# Fitting a nanobody to a charged and aromatic face of SdhE

The site on FAD assembly factor SdhE mixes arginines and a lysine with aromatic rings and acidic residues, spread over helices and loops. A binder has to cover nonpolar surface here without stranding charged groups that would otherwise be in water.

Target sequence: MADETELKRLYWHSRRGMLELDVLLVPFVQEVYPGLDAEDQARFRKLLECEDQDMFGWFMQRGEPEDADLRRMVRMILDRVQPD

Starting nanobody (VHH): EVQLVESGGGLVQTGGSLRLSCTASGSLASFFKLGWYRQVPGTQYELVAGIENSESTFYEDSVKGRFTISRDNAKNTLYLQMNSLKPEDTGMYYCAGGRRGSSKESWGQGTQVTVSS

Co-folded model of the target and the binder:
Amino acid sequence: MADETELKRLYWHSRRGMLELDVLLVPFVQEVYPGLDAEDQARFRKLLECEDQDMFGWFMQRGEPEDADLRRMVRMILDRVQPD
Amino acid sequence: EVQLVESGGGLVQTGGSLRLSCTASGSLASFFKLGWYRQVPGTQYELVAGIENSESTFYEDSVKGRFTISRDNAKNTLYLQMNSLKPEDTGMYYCAGGRRGSSKESWGQGTQVTVSS
């Protein structure tokens, strides 16, 4: 479980200044990240290190990350906003 | 295109205070977030304090209660007030921030803070 300071730090890094990313990353860090296990938390932190244009392409489903950790996390974020 | 320049670093004894300043070549108000990072050579950058355009603030646990981030848009300056300094606060301090529509953060060149025991 993440502590309060870690969540605020991740919130800070999730704010990319690009609406298309902010609407996906910010709610995820606030609503989902605290309940993830340690491995998935590390995957989210790894995703935040990626460039905005790469993430934009992945979230618009114009390609997938080659890295399996990133691919899992992108799917998890999209699944949250794309109900079955 | 917007340059950030830090100042105010120096050598200070444990328990002392410093105020860092960061001046923007353009409008500081164009940044939706601004922060101070620090680094000891050979380590990763650590976000020490941040402030958003909403005035919401972030502080790393190790500096809470001792450091205060603030911005003065009229003076086009971001500040970090550092009180009760400890040797562990020694490092190069950078002003950095994000502007809407820019994929990269703007970073200053850094100002050295050295806290002697």

Structures and outcomes are all computed, so each statement about binding reflects a prediction rather than a measurement. Numbering is sequential along each chain, not an antibody scheme. Mutations are always in the binder, and each step is compared with the parent sequence, the best design so far.

## Step 1: G101D

With G101D in CDR3, predicted affinity rises. The glycine grazes target G17, while the aspartate has no persistent partner, so the contacts do not explain the gain. D101 joins the parent sequence.

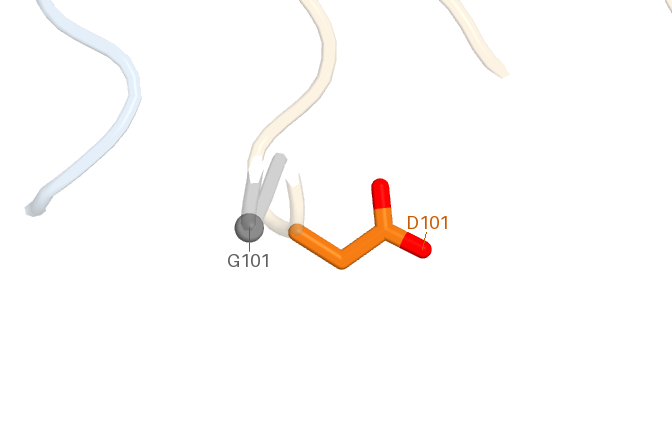
G101D, with no target residue near enough to draw; close-ups show old side chains in gray, new ones in orange and target residues in blue. Throughout, dashed lines are the polar contacts of just the one model drawn; the description keeps to bonds found in a majority of the models.

## Step 2: L34R, R99Q, K104M

Combining L34R, R99Q and K104M is predicted to bind far worse. In the parent, L34 brushes target W12, R99 brushes target G17, and K104 has no regular contact. The variant cannot be placed reliably, which leaves the cause open.

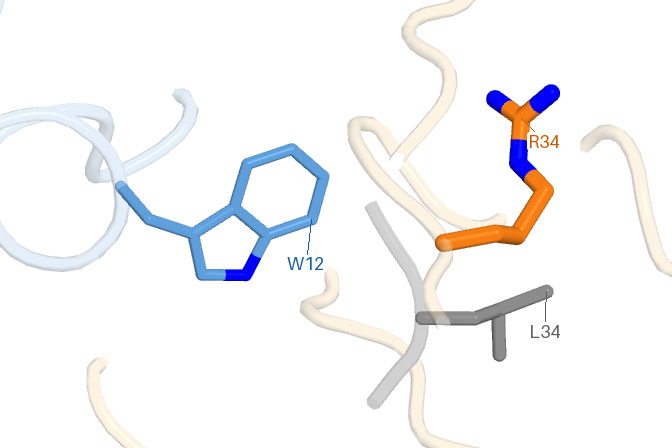
L34R beside target W12.

## Step 3: F58L

F58L in CDR2 makes predicted affinity fall sharply, and the pose becomes uncertain. The phenylalanine lies across target T5, K8 and R9. Lysine and arginine have long nonpolar stems, which a flat ring probably covers better than leucine can. F58 stays.

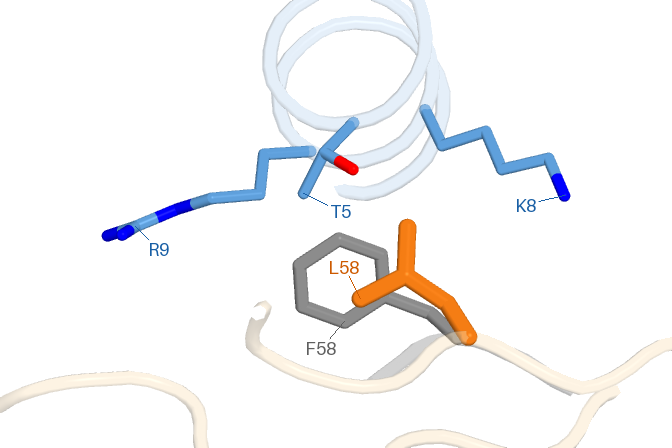
F58L with target T5, K8 and R9.

## Step 4: K33V, E52I

The pair K33V and E52I is predicted to bind much worse. In the parent, both residues touch target W12; K33 also hydrogen-bonds to the backbone of target W12 and R15, and E52 forms a salt bridge with R15. The variant docks differently, with V33 on target L19, E20 and V23, and I52 on target V23, L24 and V81. The polar anchors may be what specify the original pose.

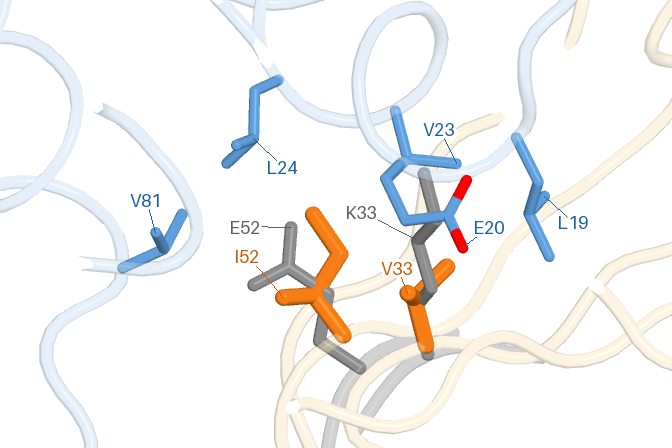
K33V and E52I with target L19, E20, V23, L24 and V81, the old binder overlaid on the new pose.

## Step 5: F32Q, K33L

Predicted affinity drops steeply with F32Q and K33L in CDR1, and no trustworthy pose emerges. The variant gives up both the ring resting on target R15 and R16 and the amine that bonds to the target backbone. Either loss could be responsible.

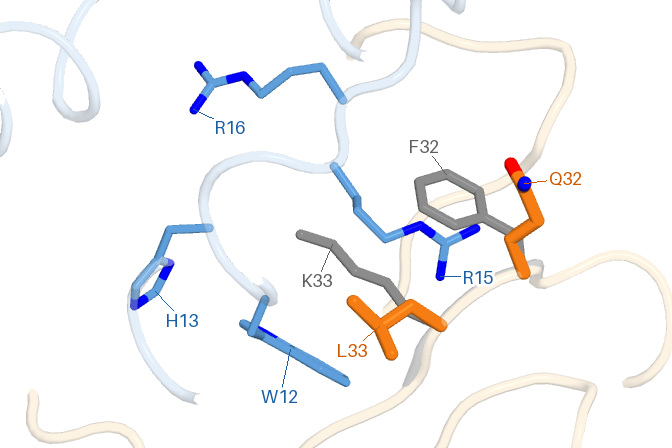
F32Q and K33L with target W12, H13, R15 and R16, the variant overlaid on the earlier pose.

## Step 6: E52V, F58Y, R100P

Together, E52V, F58Y and R100P are predicted to bind better. V52 trades the salt bridge for packing against target Y11, W12 and R15. Binder E55 now pairs with R15 and hydrogen-bonds to Y11, which binder S56 also touches. Y58 keeps the ring on target T5, K8 and R9.

P100 only skims target G17, giving up the arginine's contacts with target R16, L19 and D22 but removing a positive charge near R15. Binder Y37 loses its hydrogen bond to target W12, and E60 its salt bridge to target R9. Better packing and less repulsion may outweigh these losses. All three mutations carry forward, with credit unassigned.

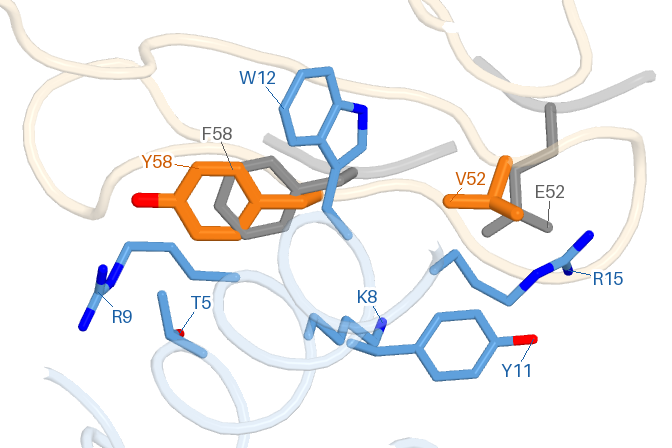
F58Y and E52V with target T5, K8, R9, Y11, W12 and R15.

## Step 7: N53D, E55G, T57I

N53D, E55G and T57I in CDR2 raise predicted affinity. N53 is marginal to target R15, whereas D53 takes over the salt bridge from E55. G55 drops out of contact, and binder S54 supplies the hydrogen bond to target Y11. I57, like the threonine, just reaches target K8. The same target groups find new partners, perhaps with better geometry, and the set is kept.

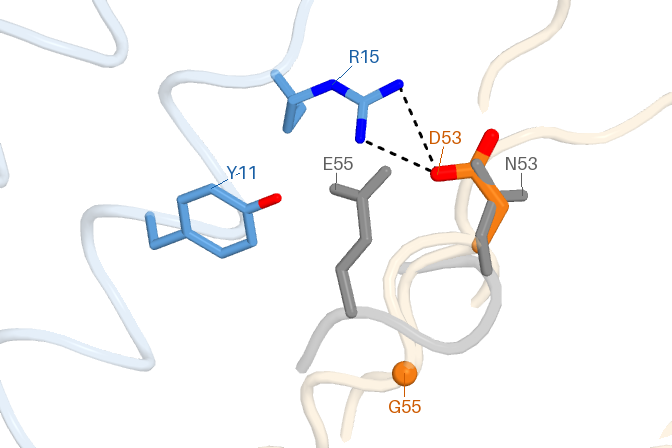
E55G and N53D with target Y11 and R15.

## Step 8: G50Y

G50Y alone is predicted to bind far worse, with no dependable pose. The CDR2 glycine sits at the edge of target W12, and a tyrosine probably intrudes on space that the tryptophan needs. G50 remains.

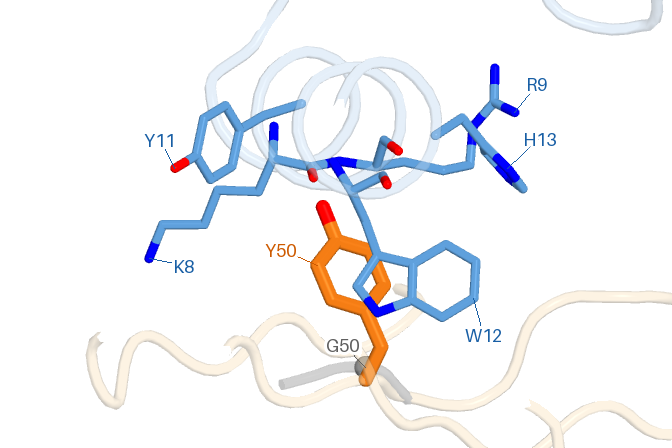
G50Y with target K8, R9, Y11, W12 and H13, the variant overlaid on the earlier pose.

## Step 9: F32L, G35S, S56N

For F32L, G35S and S56N, predicted affinity falls a long way and docking is unresolved. In the parent, F32 covers target R15 to G17, G35 borders target W12, and S56 meets target Y11. Losing the ring and crowding the target's aromatics are both plausible causes.

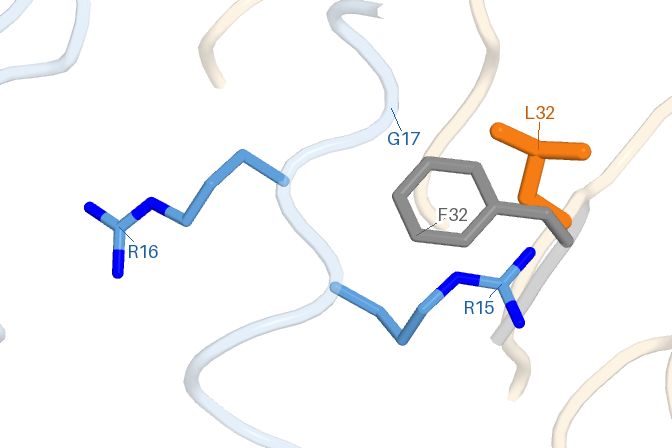
F32L with target R15, R16 and G17.

## Step 10: S102V, K104G

S102V and K104G in CDR3 give a variant predicted to bind better. V102 touches target R16 and D52 as lightly as the serine does. K104 merely grazes target E51, but G104 hydrogen-bonds through its backbone to target D52, possibly because glycine lets the loop bend. Both enter the parent sequence.

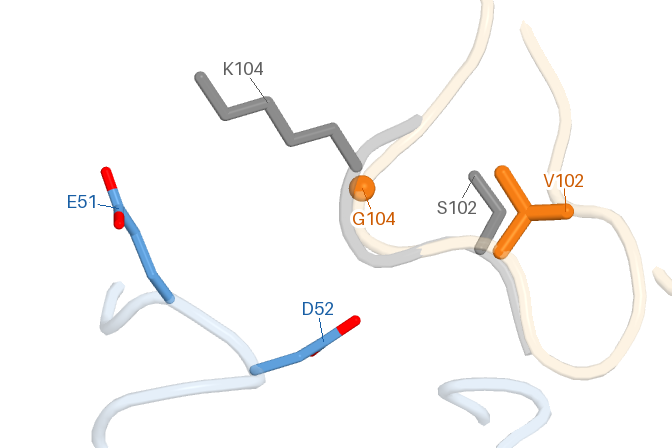
S102V and K104G with target E51 and D52.

## Step 11: V52L, G104L

Predicted affinity falls heavily with V52L and G104L. L52 meets the same target residues as valine, but L104 loses the bond to target D52. Binder S54 and S56 also release target Y11, and K64 no longer packs against target T5. The added bulk may shift the binder.

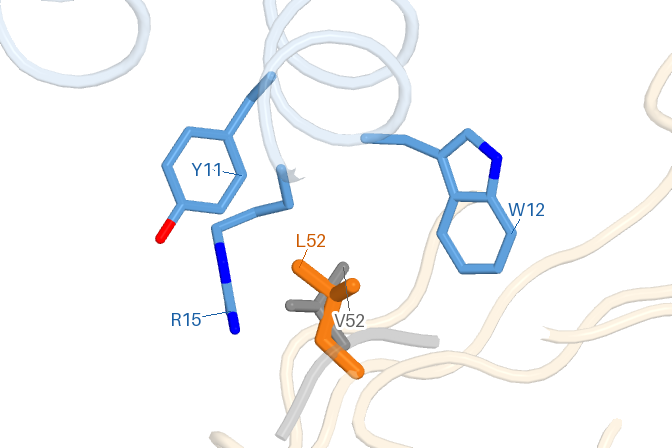
V52L with target Y11, W12 and R15.

## Step 12: V52I, S103L

The V52I and S103L variant is predicted to bind worse. I52 retains target Y11, W12 and R15, while L103 exchanges faint contact with target D52 and Q53 for packing against M18. These contacts offer no clear reason for the decline.

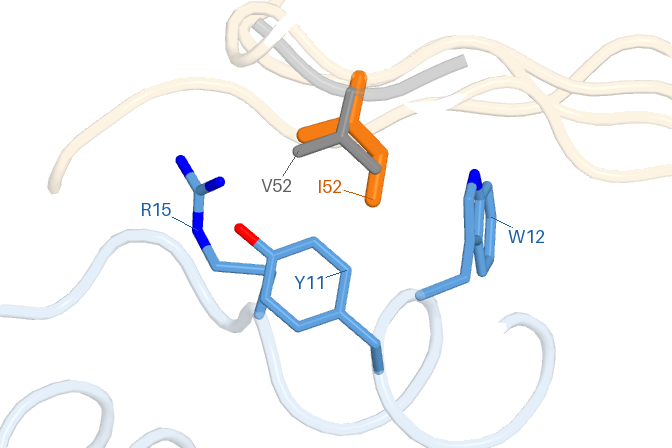
V52I with target Y11, W12 and R15.

## Step 13: F32Y, S56G, Y58M

F32Y, S56G and Y58M lower predicted affinity greatly. Y32 adds hydrogen bonds to the target backbone from R15 to G17. However, G56 leaves target Y11, M58 and binder K64 lose packing with target T5, and V52 slips off target R15. Thinner packing may outweigh the new bonds.

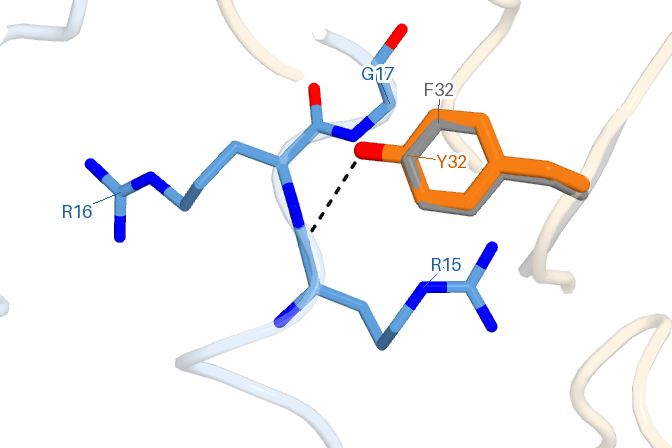
F32Y with target R15, R16 and G17.

## Step 14: F32Y, L34F, D53N

With F32Y, L34F and D53N, the nanobody is predicted to bind much worse. Y32 again bonds to the target loop, and F34 preserves the leucine's backbone hydrogen bond to target W12. N53 reduces the salt bridge with target R15 to a neutral hydrogen bond. That is a plausible cost, but Y32, shared with step 13, is also suspect.

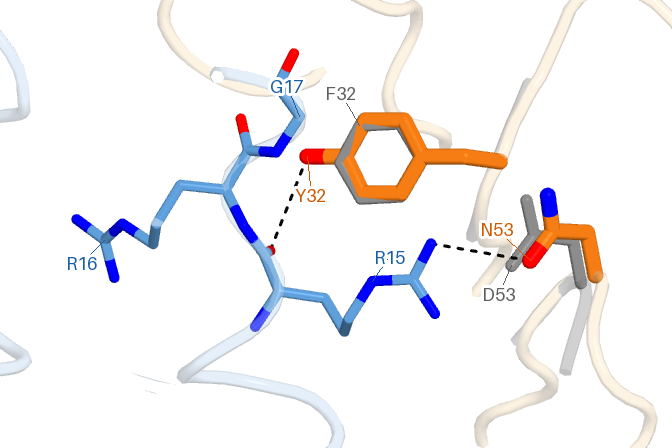
F32Y and D53N with target R15, R16 and G17.

## Step 15: D53E, V102T

D53E and V102T bring a large fall in predicted affinity. E53 still pairs with target R15, but binder V52 loses its packing there, and T102 brushes target R16 without reaching D52. The longer acid may hold the arginine in a less useful position.

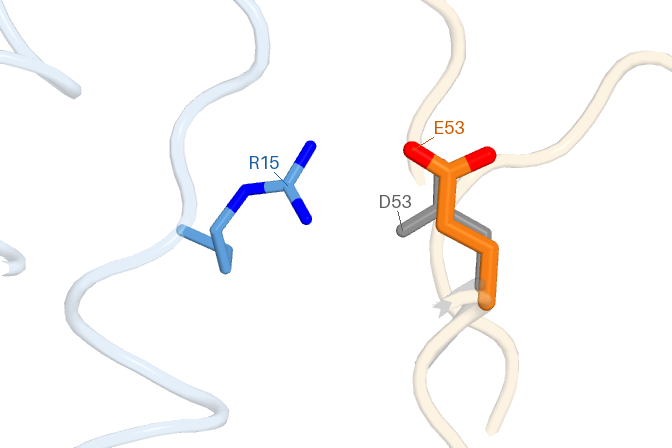
D53E with target R15.

## Step 16: G35P, S54R, Y58F

The G35P, S54R and Y58F combination is predicted to bind far worse. P35 presses against target W12, R54 abandons target Y11, and F58 misses target T5. Binder D53 gains contacts with Y11 and R15, but S56, K64 and G104 lose contacts with target Y11, T5 and D52, respectively. Phenylalanine reaches T5 in the starting design, so the other mutations may be displacing it.

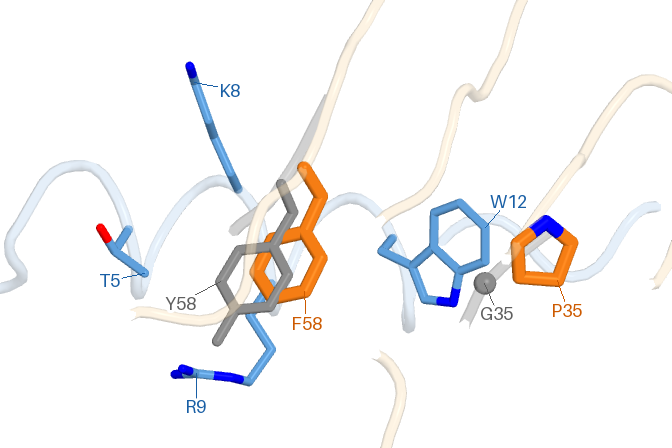
Y58F and G35P with target T5, K8, R9 and W12.

## Step 17: L34K, V52A, I57Y

Predicted affinity is much lower with L34K, V52A and I57Y. K34 loses the backbone bond to target W12, A52 only skims target Y11, and Y57 remains peripheral to target K8. Binder Y37 regains its bond to W12, but S54 and S56 leave Y11, and K64 loses packing with target T5. Alanine is probably too small to replace valine.

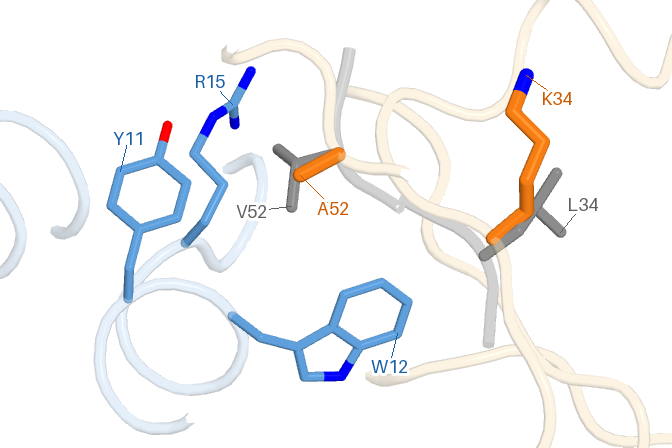
V52A and L34K with target Y11, W12 and R15.

## Step 18: P100L, S103R, E105R

P100L, S103R and E105R in CDR3 are predicted to bind far worse. L100 and R103 lie more firmly against target G17 and Q53, respectively, and R105 touches target W12 as the glutamate does. Binder G104 loses its bond to target D52. A reshaped loop or extra positive charge near the target's arginines could explain the result.

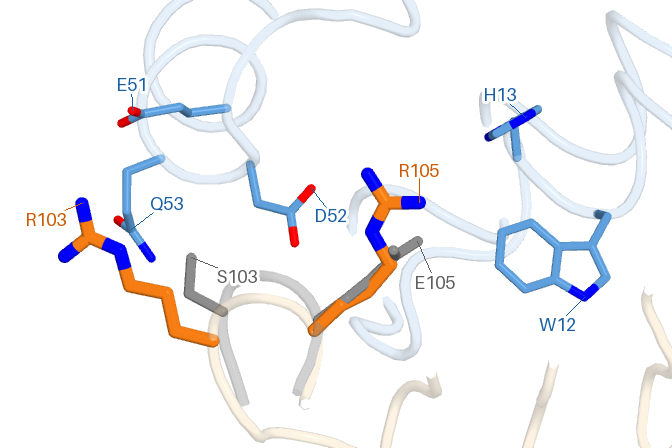
S103R and E105R with target W12, H13, E51, D52 and Q53.

## What the predictions favor

The best design is the parent sequence from step 10, carrying E52V, N53D, E55G, T57I, F58Y, R100P, G101D, S102V and K104G. It is predicted to bind far better than the start, with a confidently modelled interface.

Final sequence: EVQLVESGGGLVQTGGSLRLSCTASGSLASFFKLGWYRQVPGTQYELVAGIVDSGSIYYEDSVKGRFTISRDNAKNTLYLQMNSLKPEDTGMYYCAGGRPDVSGESWGQGTQVTVSS

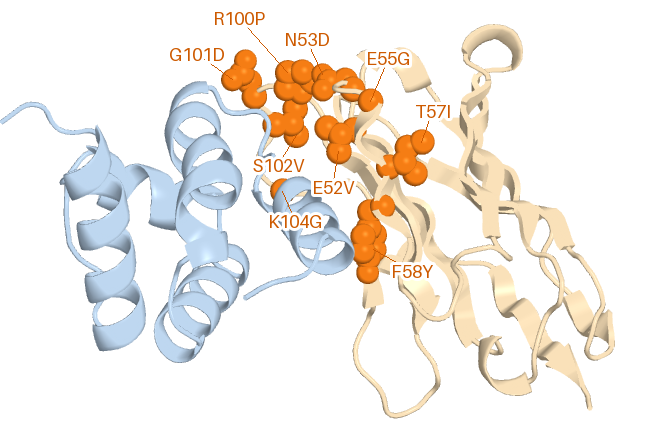
The final complex, with the target in pale blue, the binder in pale orange and side chains that differ from the start as orange spheres.

The predictions favor a close fit around target W12, provided by binder K33, Y37, L47, V52 and E105, with hydrogen bonds from K33 and the L34 backbone. Target R15 is best served by a short acid at binder position 53, flanked by valine at 52 and phenylalanine at 32. Small polar S54 and S56 suit target Y11.

An aromatic ring at binder position 58 covers target T5, K8 and R9, while framework D61 and K64 hydrogen-bond to T5. In CDR3, the backbones of D101 and G104 bond to target G17 and D52, respectively.

The clearest things to avoid, each tested alone, are tyrosine at 50 and leucine at 58. Combined mutations also caution against hydrophobic replacements for K33, changing F32, resizing V52 or D53, enlarging G35 or G104, and adding arginines to CDR3. Extra contacts alone do not ensure higher predicted affinity.